Side-chain swaps in a nanobody against a fimbrial protein

The target was a fimbrial protein from Gammaproteobacteria, possibly one domain of it. The site lay mostly on its strands, a surface mixing hydrophobic and acidic side chains, and the binder was a 119-residue nanobody.

Target sequence: MKIRSPLLYLFLATTLIAFSAGATTTTIRVSGEILPETCDINTDNLNQDIDLGEYSVTDFPTAGSVTKMVPFSLEMTNCTAGISAAKMRFSGTSLNSTIFALQGGGGDIGLELLNAGGQPLVPGALNRYTLNGGDNTLSFSMRLKSVKSSVTPGDLSATIFMDIEYE

Starting nanobody: QVQLVESGGGLVQAGGSLRLSCAASGITFSINANGWYRQAPGKERELVAGILSDGSRTYYADSVKGRFTISRDNAKNTVYLQMNSLKPEDTAVYYCAAYTTTKKYYIYWGQGTQVTVSS

Predicted complex (target, then binder):
Amino acid sequence: MKIRSPLLYLFLATTLIAFSAGATTTTIRVSGEILPETCDINTDNLNQDIDLGEYSVTDFPTAGSVTKMVPFSLEMTNCTAGISAAKMRFSGTSLNSTIFALQGGGGDIGLELLNAGGQPLVPGALNRYTLNGGDNTLSFSMRLKSVKSSVTPGDLSATIFMDIEYE
Amino acid sequence: QVQLVESGGGLVQAGGSLRLSCAASGITFSINANGWYRQAPGKERELVAGILSDGSRTYYADSVKGRFTISRDNAKNTVYLQMNSLKPEDTAVYYCAAYTTTKKYYIYWGQGTQVTVSS
């Protein structure tokens, strides 16, 4: 069934009340359309294709070295009435259980996405966020993190897919 | 209205192949990426493969790497998923998706096509 199409028409079926000969018939017709439940997401400050640019190998002197956090946010507006939560997933090739793989890095450095509390967003994992009535802002950050004691120079980039389901 | 229509699903024996197609119509703005998702009964929908609109980058879930290939034909406005060496665990409804960020982040979804892999 199409995700943005009506999932179901309301099947409170047309009831025909048939009477004996000479009776009147009352017909009740119910119609409607189920609209997709969604919010508008403003991502003016987010690019789906992330180019992390150049870095110095001296910024990663030991395994587990990190760069500064770069914040990003999702602004959610015009939510369909009744929405109370969003389940969100960030998908991309993983370097390990908590770090996204990068192109061009030889596997020495990955991208760490973090929630507002500083906890890693696991690649491919579904996370639930409570939404309040009205507008909502979901806050995240990202940084590079080395997984080896030395890193190979090179240009780095990542492509991260995001999907959202509303409750 | 933007419409994405999947085709090519069906029943196939384990080890077999299928090619899914997703034809897009009604698009009046830039699409940034395309994806194929799948959802088995009782499971969450998952991204199986993704491709940027210029074809420069692809993504595959670990469970399908080496067996599935996503591709685009920009002249036909169509996205494909070649599925080889199919396993019973690939049984699911497969949905194509088109991502846009021209004004706001949004995903357009197809209606889904059933893929059933018998053992």

Residues were numbered sequentially along each chain, without an antibody numbering scheme. All structures were computed, as was every judgment of whether binding rose, fell or held; nothing was measured.

In the starting model, binder L47, Y59 and Y99 gathered around target F161, while binder Y37 and I107 lay against target D163. Binder K104 and R45 formed salt bridges with target D40 and E165, respectively. Each design applied two swaps to the best design so far, which at first was the starting nanobody.

The Y105F/I107T change, both swaps in CDR3, was predicted to hurt binding badly. Binder Y105 had rested on target I41 and M162, shared a backbone hydrogen bond with I41 and made another hydrogen bond to the M162 backbone. Phenylalanine lacks its hydroxyl, and threonine offers target D163 less surface than I107 did. The variant could not be placed reliably, so neither loss could be singled out.

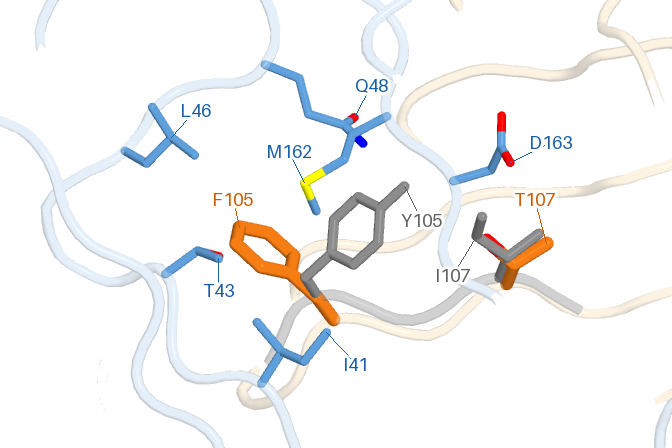
Y105F/I107T laid onto the earlier pose near target I41, M162 and D163, with old side chains gray, new ones orange and target residues blue. In every panel, a dashed line is a polar contact in that particular model; only those that persist from model to model count as bonds in the text.

The Y105W/I107M variant looked, in the model, like neither a better nor a worse binder than the start. In a shifted pose, binder W105 lay against target I41 and T43, without the tyrosine's hydrogen bonds, and M107 found no lasting partner. The larger ring may have offset those losses. Neither swap was kept.

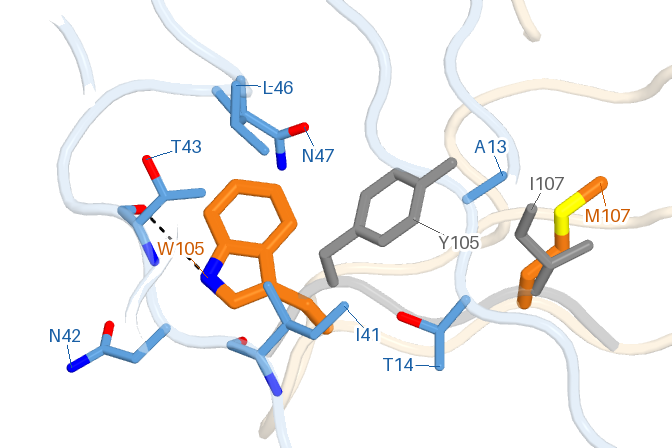
Y105W/I107M near target I41 and T43, with the old binder laid onto the new pose.

Y99R/K103Y, again in CDR3, was expected to weaken binding greatly. Binder Y99 had leaned on target F161, whereas K103 had made no consistent contact. No dependable complex emerged. Putting a flexible, charged arginine beside the target's phenyl ring was the likelier problem, although it was not tested alone.

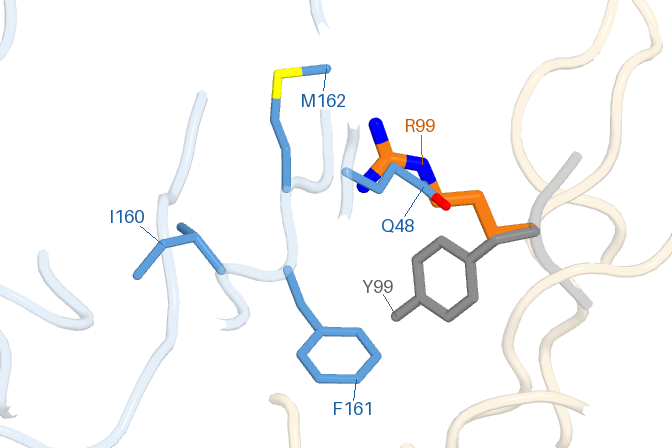
Y99R laid onto the earlier pose near target F161 and M162.

Predicted affinity for the Y99E/Y105S variant fell sharply. The swaps removed two binder rings, one from target F161 and one from target I41 and M162, and the model found no convincing placement. An acid and a small polar side chain were probably poor cover for those hydrophobic residues.

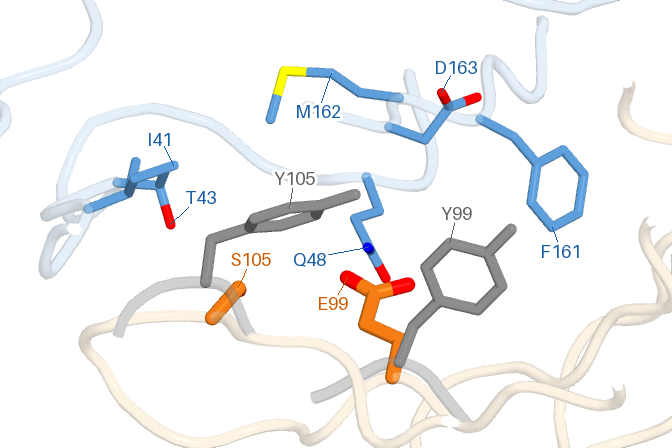
Y99E/Y105S laid onto the earlier pose near target I41, F161 and M162.

Carrying G50E/Y106W, the binder formed a far weaker predicted interaction than the start. Binder G50 in CDR2 had only grazed target F161, as Y106 in CDR3 had target T38. Both replacements added bulk, and glutamate may have crowded F161 with a charge, but the complex was too uncertain to show this.

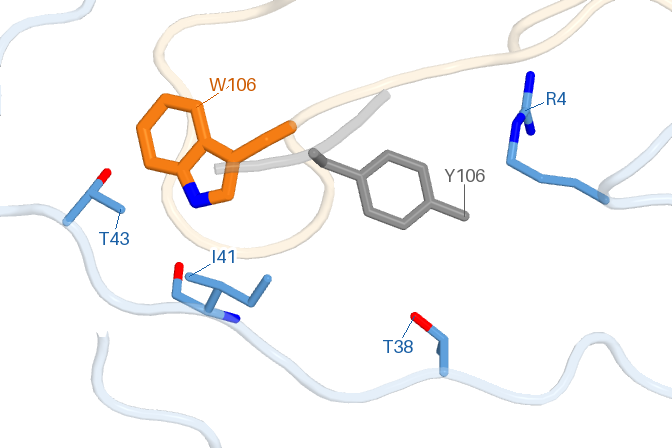
Y106W laid onto the earlier pose near target T38 and I41.

With N34G/Y59W, the modelled binder held the target much less firmly. Binder N34 in CDR1 had just brushed target F161, while Y59 in CDR2 had spread across target S91, G92, T93 and F161. No trustworthy pose remained. Tryptophan may have been too large there, or glycine may have loosened CDR1.

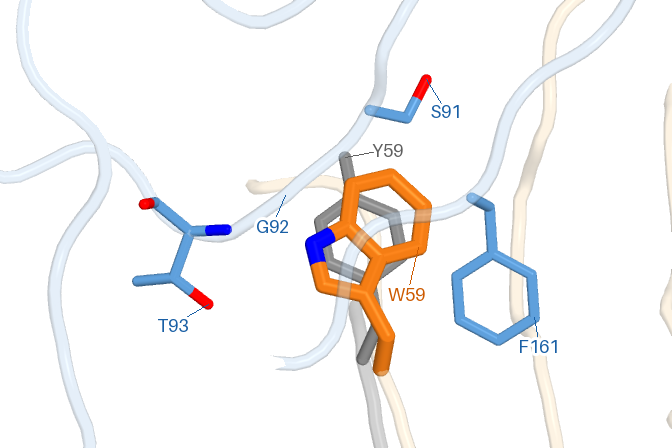
Y59W beside target S91, G92, T93 and F161.

The Y99H/Y108W change was computed to hurt binding severely. Histidine offered target F161 a smaller, more polar ring than binder Y99, which may have suited it less. Binder Y108, also in CDR3, had made no regular contact, and without a reliable pose its share of the loss was unknown.

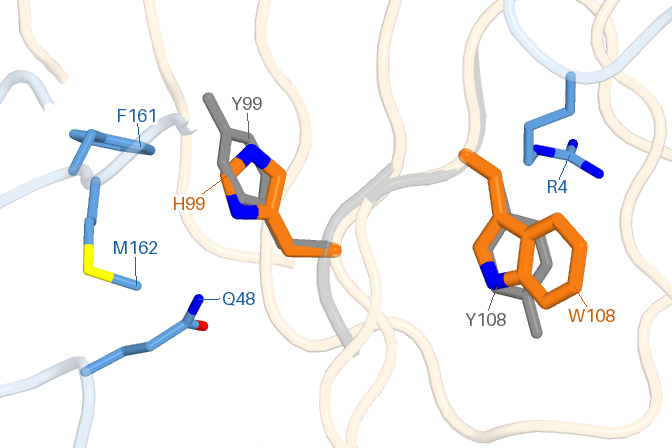
Y99H/Y108W laid onto the earlier pose near target R4, Q48 and F161.

The L52A/Y105G variant looked like a far worse binder in the prediction. Alanine shortened the CDR2 side chain that had met target T159, and glycine removed the ring from target I41 and M162. The binder had no well-defined placement, plausibly because both swaps stripped away contact surface. The start remained the best design so far.

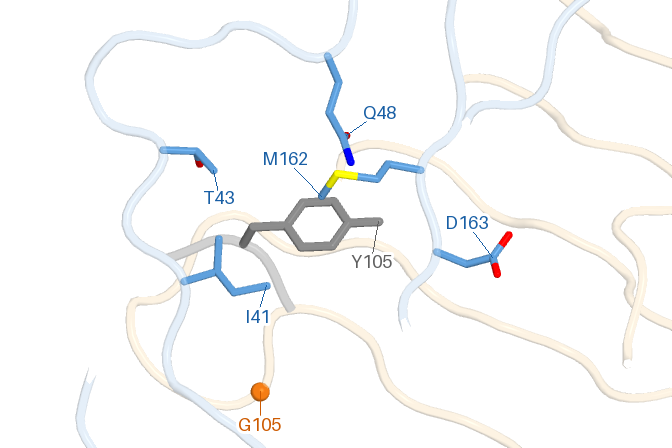
Y105G laid onto the earlier pose near target I41 and M162.

Y59V/Y99F was expected to improve binding. The binder settled differently, with V59 against target T159 and F161, and F99 against target F161 and A13. Binder A33 also reached F161, while binder Y60 and D62 gained hydrogen bonds to target T93 and S94, respectively. A compact valine and a ring without a hydroxyl may have given F161 a snugger nonpolar surround. Both swaps were carried forward.

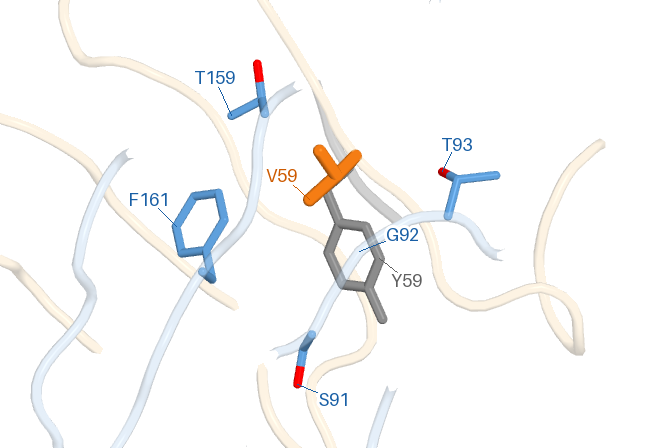
Y59V beside target T93, T159 and F161.

Predicted affinity for the R57Q/F99H variant went down relative to this new best design. Binder R57 in CDR2 had lain against target Y9 and T159; glutamine instead touched target Q103 and T159 and hydrogen-bonded to S157 and T159. Binder H99 still met target F161, with F11 replacing A13. The added hydrogen bonds did not save the pair, perhaps because histidine again put polarity beside F161.

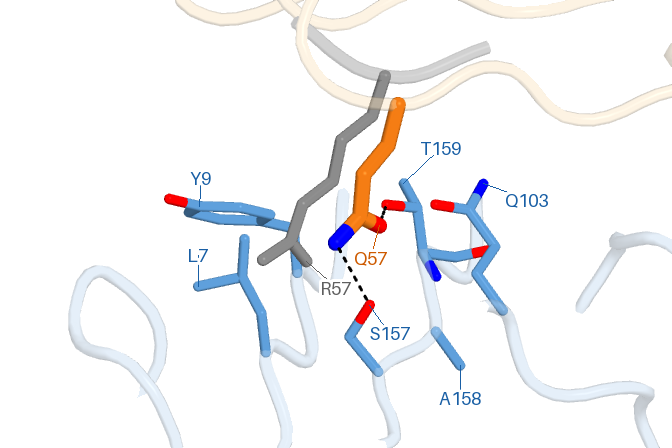
R57Q beside target Y9, Q103, S157 and T159.

Carrying L52P/Y105F, the binder made a weaker modelled interaction than the best design so far. Binder P52 touched target F11, as leucine had in this pose. Binder F105 lost the tyrosine's hydrogen bonds to the backbone of target L12 and A13, but kept touching them and I41 and added T14 and T43. The lost bonds or proline's constraint on CDR2 could have been responsible.

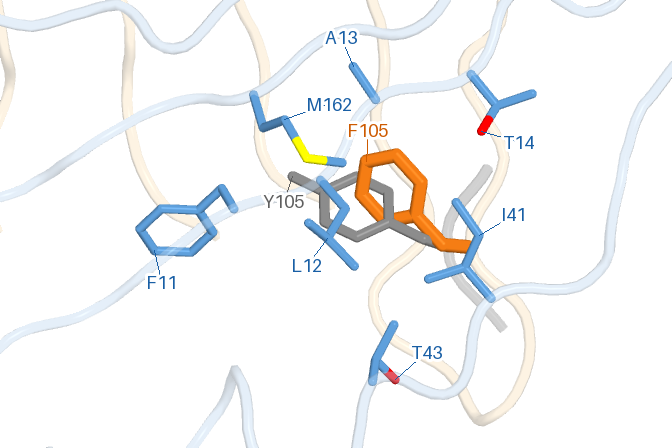
Y105F beside target L12, A13, I41 and T43.

With R57D/Y105F, the binder was predicted to hold the target more firmly. In a new pose, binder D57 hydrogen-bonded to target T159, which binder L52 also reached. Binder F105 left target L12 and A13, lay against I41, T43 and M162, and made a backbone hydrogen bond with I41. Since Y105F had fared worse alongside L52P, the partner swap evidently mattered, and a short hydrogen-bond acceptor may have suited T159. This became the best design so far.

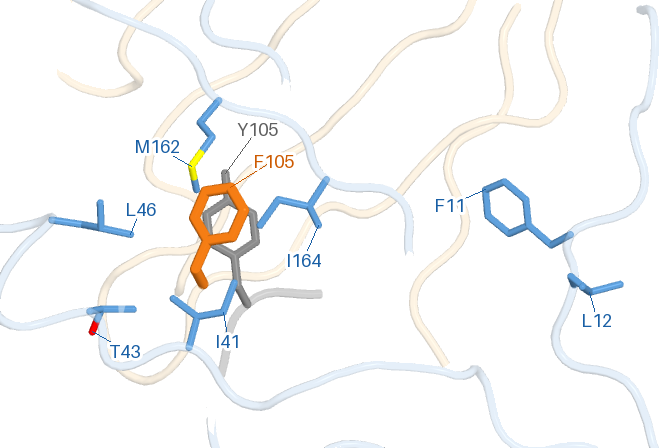
Y105F beside target I41, T43 and M162.

The F99Y/F105L change hurt predicted binding. As the binder moved, Y99 touched target F11 as well as F161, and binder E44 came near the like charge of target E165. Binder L105 kept the backbone bond to target I41 but traded the ring's contacts with I41, T43 and M162 for L12. Leucine probably covered that patch less well, though the restored hydroxyl at 99 could also have contributed.

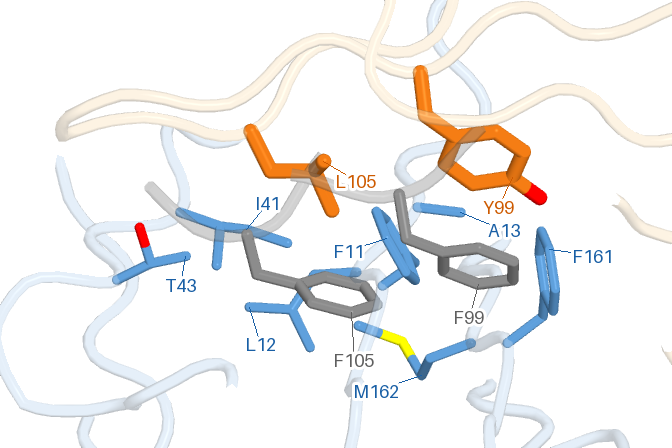
F99Y/F105L beside target L12, I41, F161 and M162.

The A33H/F99L variant looked like a worse binder in the model. Binder H33 in CDR1 and L99 both still touched target F161, and a change of pose brought binder Y106 onto target P36. The contacts did not explain the decline, though a polar ring at 33 or the missing ring at 99 might have fitted F161 less well.

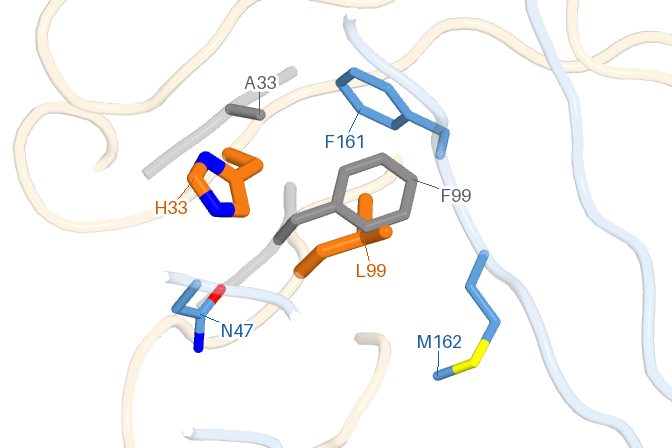
A33H/F99L beside target F161 and M162.

F105W/I107Q was expected to strengthen binding. Binder W105 kept the backbone bond with target I41 and, leaving T43, spanned I41, M162, D163 and I164. Binder Q107 exchanged isoleucine's contact with target D163 for a hydrogen bond to the I164 backbone. The pose moved too: binder R45 escaped the like charge of target R89 but lost a salt bridge to D163, and binder E44 approached target E165. Tryptophan had been neutral with M107 in the starting nanobody, so its value seemed to depend on context. Both swaps were kept.

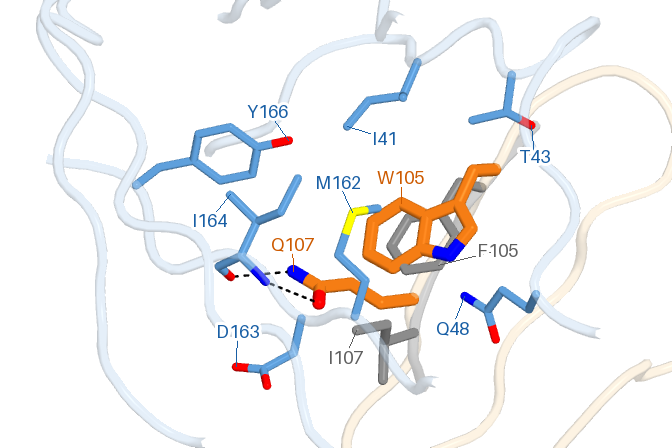
F105W/I107Q beside target I41, M162, D163 and I164.

Predicted affinity for the A33F/D57S variant dropped. Binder F33 touched target F161, as alanine had. Binder S57 preserved the hydrogen bond to target T159 but no longer nestled against it as aspartate did. Crowding at 33 or the reduced contact at 57 may have been the cost.

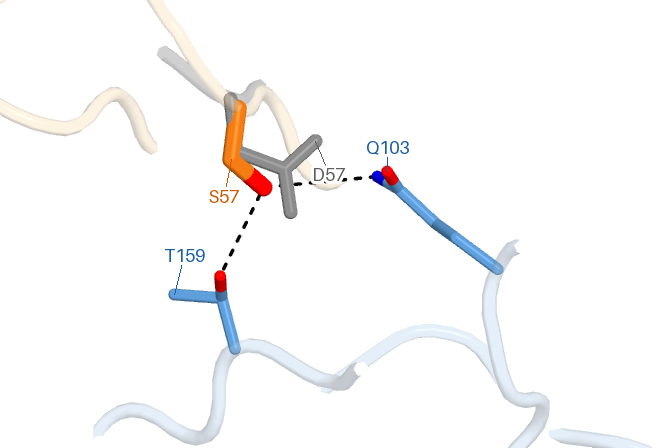
D57S beside target Q103 and T159.

Carrying D57R/V59L, the binder formed a predicted interaction that roughly matched that of the best design so far. Binder R57 gave up target T159 for a salt bridge with D49 and a hydrogen bond to S157. Binder L59 retained target T159 and F161 and added G92, while binder R45 again neared target R89. Gains and losses apparently balanced, and the swaps were not adopted.

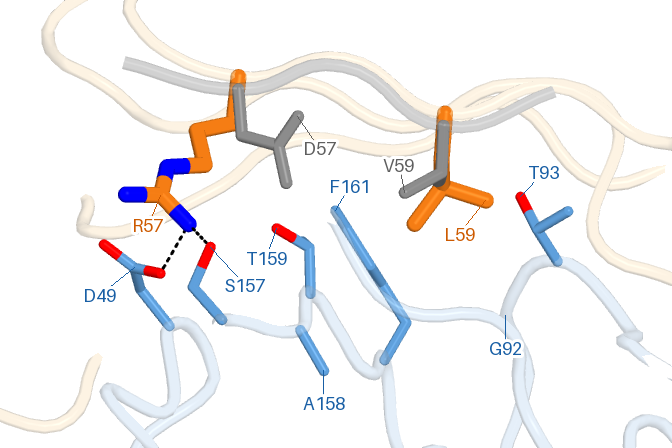
D57R/V59L beside target D49, S157, T159 and F161.

With D57E/F99V, the binder held the target less firmly in the model. The longer acid at 57 hydrogen-bonded to target Q103 instead of T159, and binder V99 fell short of target F161. In the altered pose, binder W105 also lost target D163. Uncovering F161 was a plausible cause, though the two swaps could not be separated.

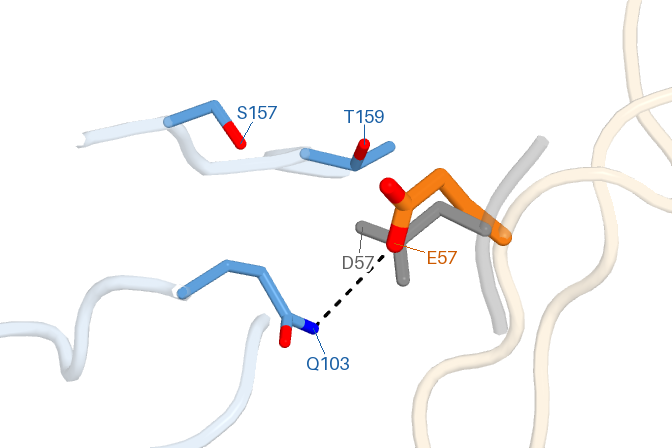
D57E beside target Q103, S157 and T159.

The best design overall was R57D/Y59V/Y99F/Y105W/I107Q. It had a confidently modelled interface and was predicted to bind far better than the start.

Final nanobody: QVQLVESGGGLVQAGGSLRLSCAASGITFSINANGWYRQAPGKERELVAGILSDGSDTVYADSVKGRFTISRDNAKNTVYLQMNSLKPEDTAVYYCAAFTTTKKWYQYWGQGTQVTVSS

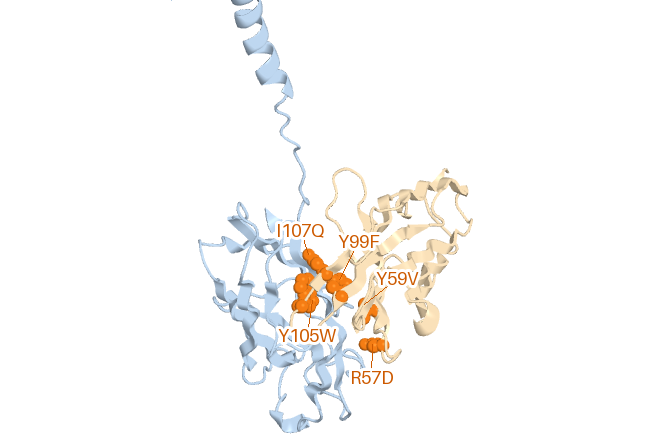
The final complex, with the target pale blue, the binder pale orange and side chains that differ from the start as orange spheres.

Because all swaps came in pairs, the lessons about single positions were inferences. The predictions favored a nonpolar surround for target F161, built from binder A33, L47, V59 and F99. Phenylalanine did best at 99, and every design that replaced it or introduced a charged residue or histidine there lost ground. Valine or leucine served at 59. They also favored a large aromatic at binder 105 over target I41 and M162, with its backbone bonded to I41 and, in the best combination, glutamine at 107 reaching the target I164 backbone.

Around these two patches, the favored design had binder L52 and D57 at target T159, although arginine at 57 found other partners and did as well alongside L59. Its K104 paired with target D40, and framework Y37 and W109 lay against target D163. The predictions argued against small or aliphatic residues at binder 105, charge beside target F161 and, more tentatively, added bulk at binder 33 and 50 or tryptophan at 59.